The starting design is a nanobody (VHH) of 120 residues, modelled against a patch of helix, strand and loop on D,D-heptose 1,7-bisphosphate phosphatase from Bacteroidota. All structures and binding outcomes here are computed, not measured.

Target sequence: MLKYNEDWTLFLDRDGVINKRLPGRYVGDIEEFEFLFNVPNAIAKFSQIFGQIIVITNQQGVGKKLMTEEQLGAVHQHMYEKVEMAGGQIDAVYFCPDLKTDANPCRKPSPIMGLWAQRDFPKINFKKSIMVGDSLSDILFGKALKMETVLVETNREEMKAVLEMEKNERNFQVDRKVSGLWELAELIENEF

Starting design: EVQLVESGGGLVKPGGSLRLSCAASGFAVSKNLMAWFRQAPGKEREFVSAIVSDGDTHYADSVKGRFTISRDNAKNSLYLQMNSLRAEDTAVYYCAAILAIRRAKYVSYWGQGTLVTVSS

The two are predicted to dock like this:
């Protein structure tokens, strides 16, 4: 029987999960934003299953002044619109502009952005939530809030970091590894 | 005016205990996300603990089981009980309040910090 339902919340990283990473830089305008394989359709399927879909993203490019919040907002509006055209919904985007060295460390793996989302969406139950990310910091974020964790295998260096952690920490395991959101959508659909 | 004032820092030996306090004014501690962060010399400020408006608590793995966050709504204060202190707990500890102004928008306020030194 279906494990996931409207009581569950899907937390998504953006870069490397929803859109293609830019080597050595940040997505700062719509022309630089490229969805990964079949992502809008995957999110459309998730919207029929999960009660909320929340994006949690570190956006150090804002803190480095390589883009403005207005430019980031335009990218996110474009993302919303394309997902809606596919029949899906993203309920909110939380971003952290902080540098790793900033005094305001909302940056994952800090759980603060997840706690902010729960304030806005009081029905969020972290134990009935999934964190989908492409990096060790995403997995650590999810584990800090006791979520299920899914690694998207789009970043070789991050895959190595996660494997090292699994090897060295008896109680650290990623719950799933997938090539992308479309594969995850198919896996969840087949578990009906 | 929103203000956060930390106190209770000091020098303590390994294995010892300290209780940090954070007196809040200009908002209700009970209605907002309250958190402790710390910054060791030469390191990034890192999450320590949080208490949300409904009373649920969250802890960094490095302090879980040793530190306890709490609040006193009548005194409008936040606390951090730190037990079994270790040298790596040496840091400036910051009280933080995260006040939502609308969905997905917030303003954060920070105290000036209180120094905790764990040394023999």
């Amino acid at each position: 029987m279906l494990k996931y339902n409207e009581d569950w919340t899907l937390f998504l990283d953006r870069d490397g999960v929803i859109n293609k990473r830019l080597p050595g830089r940040y997505v700062g305008d719509i022309e630089e934003f490229e969805f990964l394989f079949n992502v809008p359709n995957a999110i459309a399927k998730f919207s029929q299953i999960f009660g909320q879909i929340i994006v949690i993203t570190n956006q150090q490019g804002v803190g480095k002044k390589l883009m403005t919040e207005e430019q980031l907002g335009a990218v996110h509006q474009h993302m919303y619109e394309k997902v809606e055209m596919a029949g899906g919904q993203i309920d909110a985007v939380y971003f952290c502009p902080d540098l790793k060295t900033d005094a305001n460390p909302c940056r994952k793996p800090s759980p603060i952005m997840g706690l902010w989302a729960q304030r806005d969406f009081p029905k969020i139950n972290f134990k009935k939530s999934i964190m989908v990310g492409d990096s060790l910091s995403d997995i650590l974020f999810g584990k800090a809030l006791k979520m299920e964790t899914v690694l998207v295998e789009t970043n070789r260096e991050e895959m190595k970091a996660v494997l090292e952690m699994e090897k060295n920490e008896r109680n650290f395991q990623v719950d799933r590894k997938v090539s992308g959101l479309w594969e995850l959508a198919e896996l969840i659909e087949n578990e009906f | 005016e929103v203000q956060l004032v930390e106190s209770g820092g000091g020098l303590v030996k390994p294995g010892g205990s300290l209780r940090l306090s954070c007196a809040a004014s200009g908002f209700a501690v009970s209605k907002n996300l309250m958190a402790w962060f710390r910054q060791a010399p030469g390191k990034e400020r890192e999450f320590v603990s949080a208490i949300v408006s409904d009373g649920d608590t969250h802890y960094a793995d490095s302090v879980k089981g040793r530190f306890t966050i709490s609040r006193d709504n009548a005194k409008n204060s936040l606390y951090l009980q730190m037990n079994s202190l270790r040298a790596e707990d040496t840091a400036v500890y910051y009280c933080a309040a995260i006040l939502a102004i609308r969905r997905a928008k917030y303003v954060s306020y920070w105290g000036q910090g209180t120094l905790v030194t764990v040394s023999s």

The binder uses its framework as well as its loops. Framework residues F37, F47 and W110 together cover target N104, P105, P111 and I112, while L33 in CDR1 and H58 in CDR2 meet target L115. In CDR3, I98 and Y106 lie against target W116, R103 and A104 engage target D120, and K105 forms a salt bridge with target E69. Every mutation below is in the binder, and the starting design is the first running best.

Does the A35->V + A100->E + A104->Y variant hold the target more tightly? Seemingly not; its predicted grip loosens. A35 in CDR1 only grazes target I112, and A100 in CDR3 grazes target R119, while A104 rests on target Y94 and hydrogen-bonds to target D120 through its backbone. Enlarging these alanines may crowd the interface, but the variant cannot be placed reliably, so the cause is uncertain.

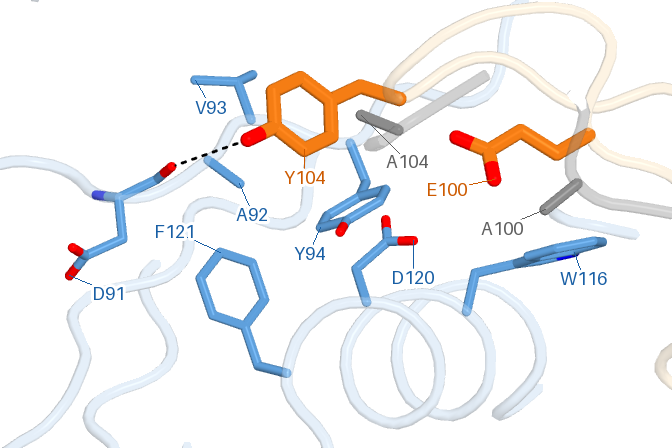
A104->Y and A100->E near target Y94, W116 and D120, with old side chains gray, new ones orange and target residues blue. In every panel, a dashed line is a polar contact in that particular model; the discussion ignores those that don't recur across predictions.

Does I98->V + R103->N + S108->L make the binder stick better? No, predicted binding is worse. These CDR3 mutations shorten the side chains that meet target W116, D120 and F121, and put a leucine where serine brushes target N104. Lost packing is plausible, though there is no dependable structure to confirm it.

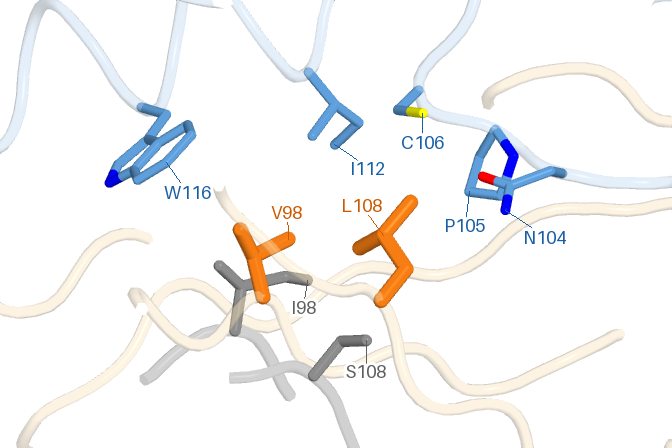
I98->V and S108->L near target N104, P105 and W116.

What happens to binding when the binder carries I98->R + R103->H + K105->R? It is predicted to deteriorate. A charge replaces the hydrophobic partner of target W116, histidine shortens the reach toward target D120, and the partner of target E69 stays positive but changes shape. The new contacts are too uncertain to single out a cause.

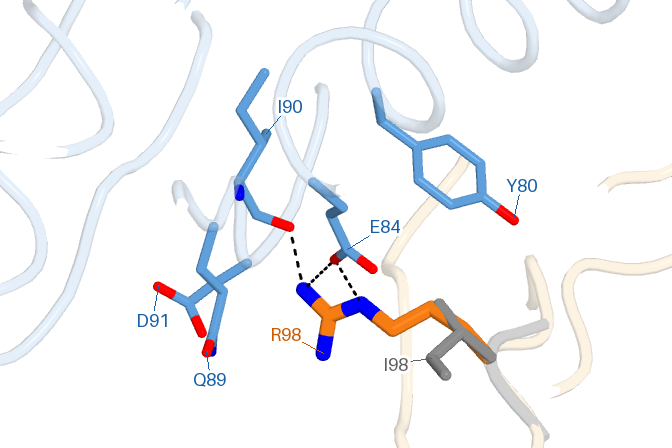
I98->R, with the old binder laid onto the new pose, near target Y80, E84 and D91.

Would R103->I + A104->P + V107->R give a stronger or weaker binder? Weaker, by prediction. Isoleucine removes the positive charge beside target D120, proline constrains the backbone that bonds to that aspartate, and arginine enters a CDR3 position with no lasting target contact. The loop may be disturbed, but no clear binding arrangement emerges.

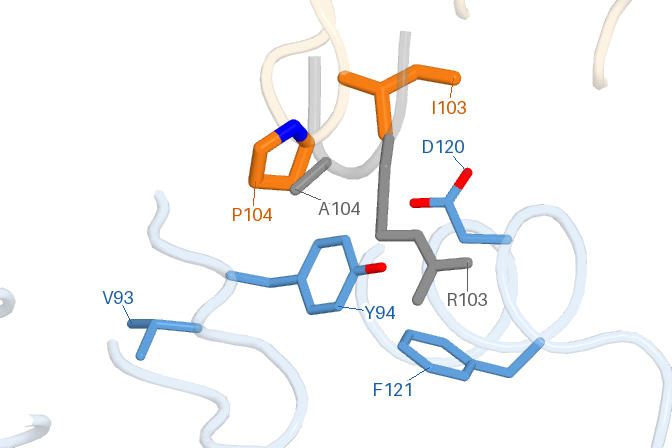
A104->P and R103->I near target Y94, D120 and F121.

Does V52->I + Y106->T + S108->N weaken the interaction? Yes, the modelled interaction weakens. Binder V52 and S108 only skim target L115 and N104, whereas Y106 sets its ring against target W116. Losing that ring is a reasonable suspect, although the variant has no trustworthy placement. The starting design remains the running best.

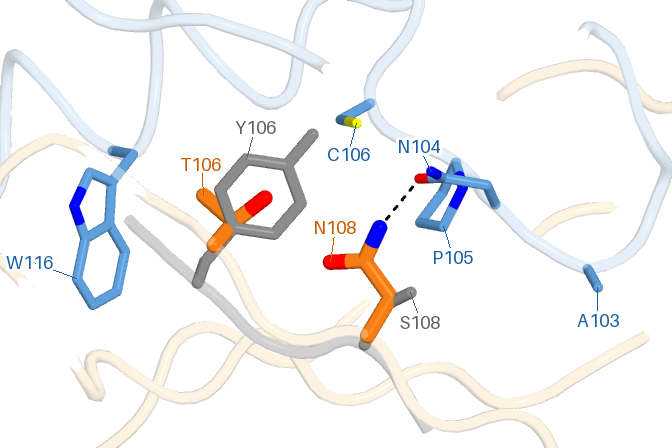
Y106->T and S108->N, with the old binder laid onto the new pose, near target N104, P105 and W116.

Does the V52->T + S53->W + R103->P variant grip the target more firmly? Seemingly yes, and the predicted gain is large. In CDR2, S53 has no regular partner, but W53 lies against target R119, and a broad aromatic ring suits arginine's flat, charged end. T52 gives up a faint contact with target L115, P103 leaves target D120 and F121, and binder F37 and F47 slip off target I112.

The tryptophan contact may outweigh these losses, or proline may favor a useful CDR3 shape; the trial cannot separate them. All three mutations carry forward in the new running best.

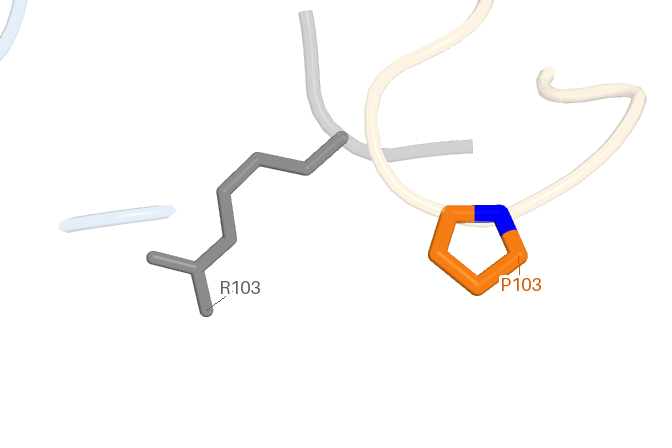
R103->P, with the old binder laid onto the new pose and no target residue close enough to draw.

In your view, does L33->I + H58->Y + S108->Q help the binder stick? No, computed binding worsens. I33 keeps target L115 but loses target I112, and Q108 exchanges packing against target P105 for glancing contacts. The larger Y58 reaches target L145 while retaining target L115 and F126. However, target K146 loses its salt bridge with binder D61, along with its presumably unfavorable closeness to binder K64. The added reach apparently does not repay the losses.

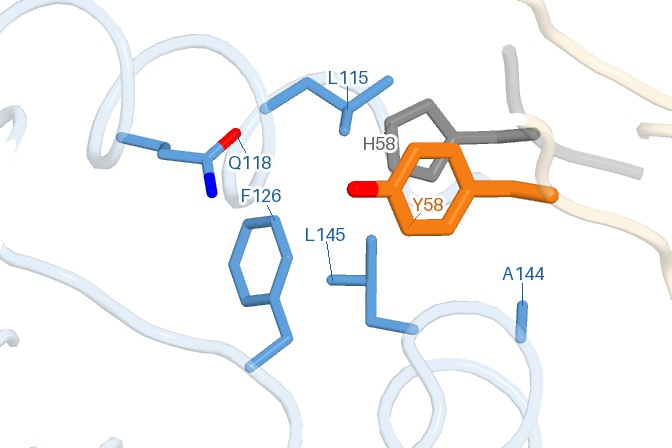
H58->Y near target L115, F126 and L145.

How does binding respond to W53->H + P103->I + A104->P? It is predicted to deteriorate sharply. The smaller H53 ring only brushes target R119. In CDR3, previously unengaged positions gain partners: I103 meets target D120, and P104 meets target Y94 and F95. A loss despite these additions suggests that the tryptophan or the existing loop shape matters more.

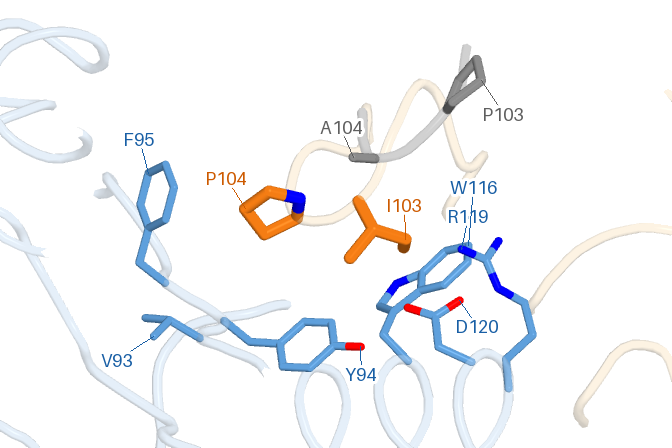
A104->P and P103->I, with the old binder laid onto the new pose, near target Y94, F95 and D120.

With Y59->F + I98->F + Y106->V, would you call the binder stronger or weaker? Much weaker, as modelled. Binder I98 touches target P105, I112 and W116, but F98 keeps only I112. V106 still meets target W116, now without a ring, and CDR2 position 59 makes no lasting contact either way. New packing from binder A100 to target W116, and from binder K105 to target E69, does not rescue the design. A poorer fit around target W116 is a likely explanation.

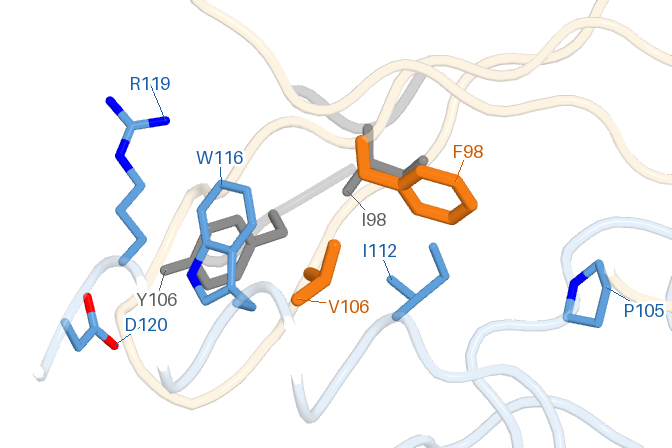
I98->F and Y106->V near target P105, I112 and W116.

Does W53->Y + Y59->F + Y106->L loosen the interaction? Yes, the predicted weakening is large. Y53 still rests on target R119, F59 stays unengaged, and L106 keeps target W116 while adding target M113. Binder A100 also reaches target W116. The contacts do not explain the loss, though smaller side chains at 53 and 106 may cover their partners less well.

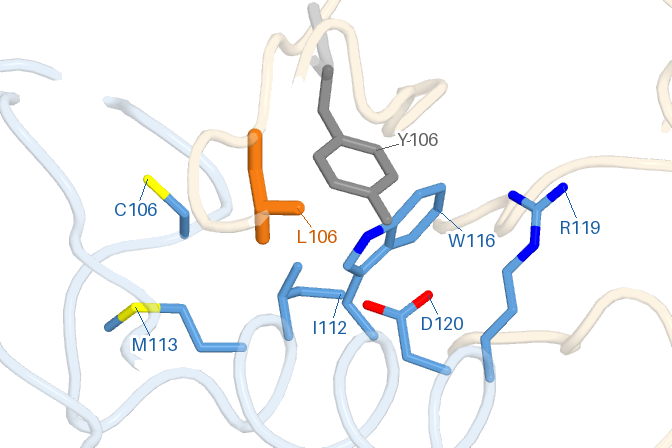
Y106->L near target M113, W116 and D120.

Does the K31->E + I98->S + A100->P variant hold on more tightly? Seemingly yes, by a wide predicted margin. S98 gives up isoleucine's contacts with target P105 and I112 but stays against target W116 and hydrogen-bonds to it. P100 settles against target R119, which alanine only grazed. In CDR1, E31 brings a negative charge into light contact with the same arginine. Binder F37 regains target I112, and binder Y106 now reaches target Y94 and D120.

A small polar residue at 98 and a stiffer loop may let CDR3 seat more closely, though no single mutation can take the credit. This variant becomes the running best.

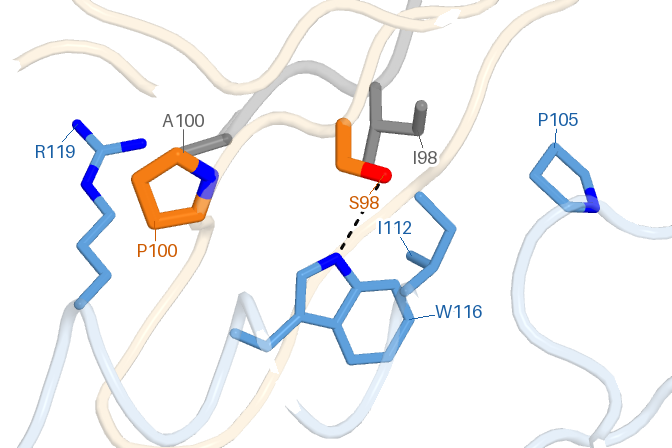
I98->S and A100->P near target I112, W116 and R119.

Does E31->K + K105->F + Y106->T make the binder cling better? No, predicted binding is far worse. K31 loses the light touch on target R119, and F105 lies against target E69 and F95 but cannot form lysine's salt bridge. In the running best, Y106 contacts target Y94, W116, R119 and D120, hydrogen-bonding to D120 and the W116 backbone. T106 keeps only the packing with target W116. The lost polar bonds probably contribute.

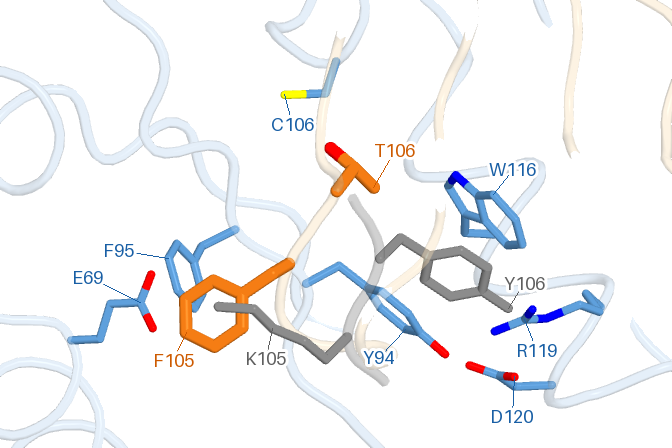
Y106->T and K105->F near target E69, F95, W116 and D120.

What happens to binding with H58->Y + A104->P + S108->M? It is expected to decline. Y58 again adds target L145, P104 keeps target Y94, and M108 trades target P105 for target N104 and W116. Binder N32 gains a hydrogen bond to target R119, but binder D61 loses its bridge to target K146, and binder S98 and F37 lose packing with target W116 and S110, respectively. The bulkier residues seem to gain contacts by displacing existing ones.

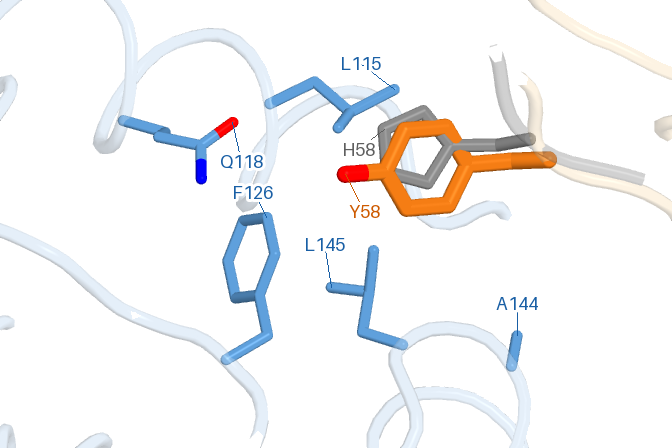
H58->Y beside target L115, F126 and L145.

If P100->L + K105->E + Y106->M were made, would the binder be stronger or weaker? Far weaker, by prediction. L100 shifts from target R119 to target W116, and E105 puts a negative charge beside target E69, turning attraction into likely repulsion. M106 touches target C106 and W116 but lacks tyrosine's hydrogen bonds, and binder H58 loses target F126. Any of these could contribute, and a new hydrogen bond from binder S108 to target N104 does not compensate.

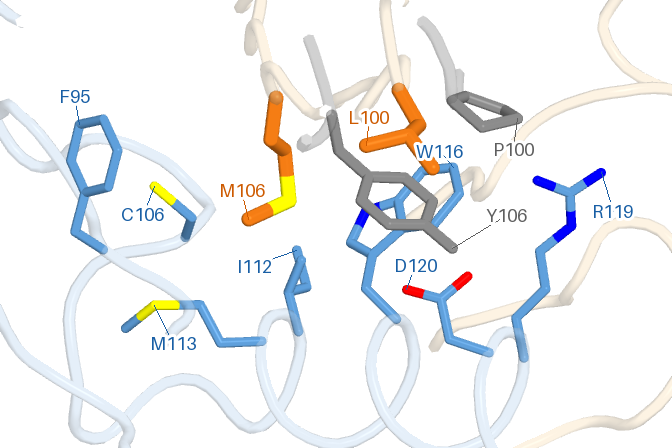
Y106->M and P100->L near target C106, W116, R119 and D120.

Does L33->I + H58->Y + K105->R weaken the interaction? Yes, it weakens in the model. R105 preserves the salt bridge to target E69 and adds target F95, I33 swaps target I112 for target W116, and Y58 reaches target L145. Binder R102 also pairs with target E69. Against these gains, binder Y106 loses target Y94, and binder D61 again parts from target K146. That break accompanies each H58->Y variant, suggesting a link without isolating it.

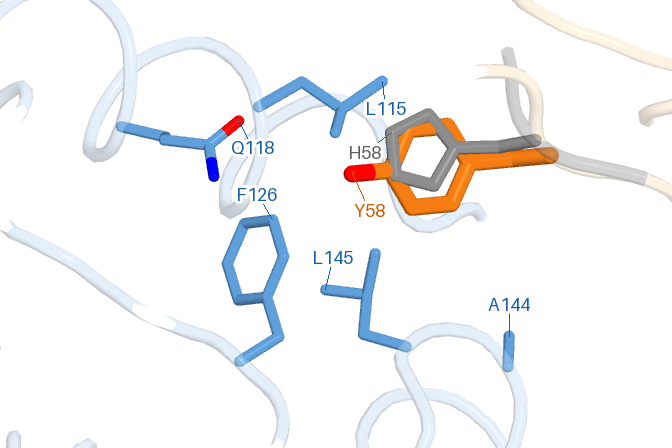
H58->Y with target L115, Q118, F126 and L145.

Does the N32->L + A104->R + Y106->F variant hold the target more tightly? Seemingly not; its predicted grip loosens greatly. CDR1 position 32 stays unengaged, and R104 merely skims target V93, Y94 and F95, where alanine sat against Y94. F106 keeps a ring but lacks the hydroxyl; it loses tyrosine's hydrogen bonds and lies among target C106, I112, M113 and W116. The bridge from binder D61 to target K146 also breaks. The hydroxyl may help position the ring, although R104 could share the blame.

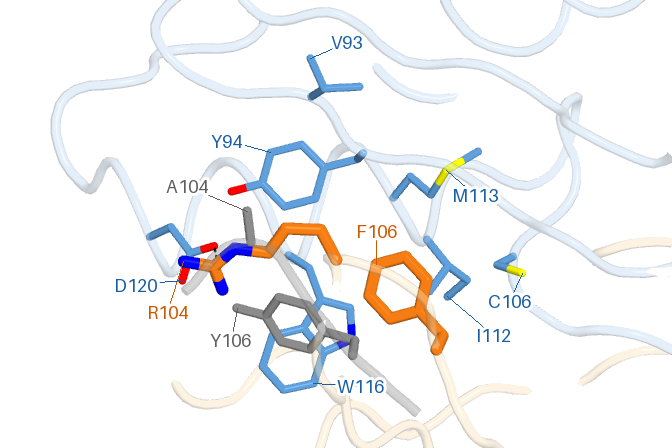
Y106->F and A104->R near target Y94, M113, W116 and D120.

The best design overall comes from the eleventh trial and carries K31->E + V52->T + S53->W + I98->S + A100->P + R103->P. It is predicted to bind far better than the start, with a confidently modelled interface.

Final design: EVQLVESGGGLVKPGGSLRLSCAASGFAVSENLMAWFRQAPGKEREFVSAITWDGDTHYADSVKGRFTISRDNAKNSLYLQMNSLRAEDTAVYYCAASLPIRPAKYVSYWGQGTLVTVSS

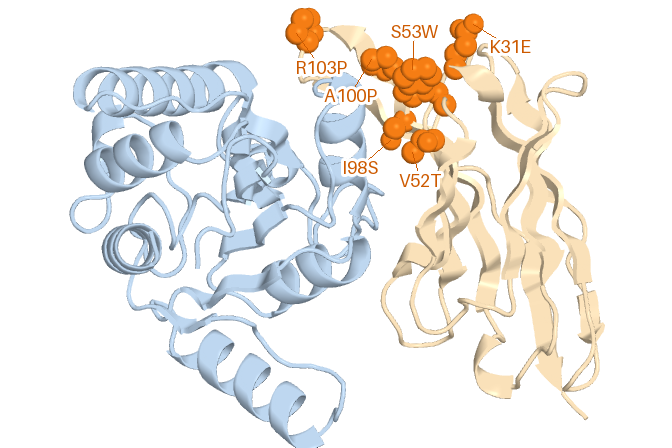
The whole final complex, with the target pale blue, the binder pale orange and side chains that differ from the start as orange spheres.

The predictions favor a binder fitted closely to the target helix bearing W116, R119 and D120. Because mutations come in groups, each positional preference is an inference. In the binder, the favored set is a small hydrogen-bonding serine at 98 for target W116, tryptophan at 53 and proline at 100 for target R119, and tyrosine at 106, offering both ring and hydroxyl. A small residue at 104 suits target Y94, and a positive one at 105 suits target E69. Binder E31, T52 and P103 accompany the gains with little or no direct contact.

Around this center, the predictions favor keeping binder L33 and H58 on target L115, the framework aromatics over target P105, P111 and I112, and binder D61 paired with target K146. They discourage replacing binder Y106, shrinking W53, adding bulk at 58, 98, 104 or 108, and removing the positive charge at 105. Extra contacts alone are a poor guide, since several variants gain new partners yet are predicted to bind worse.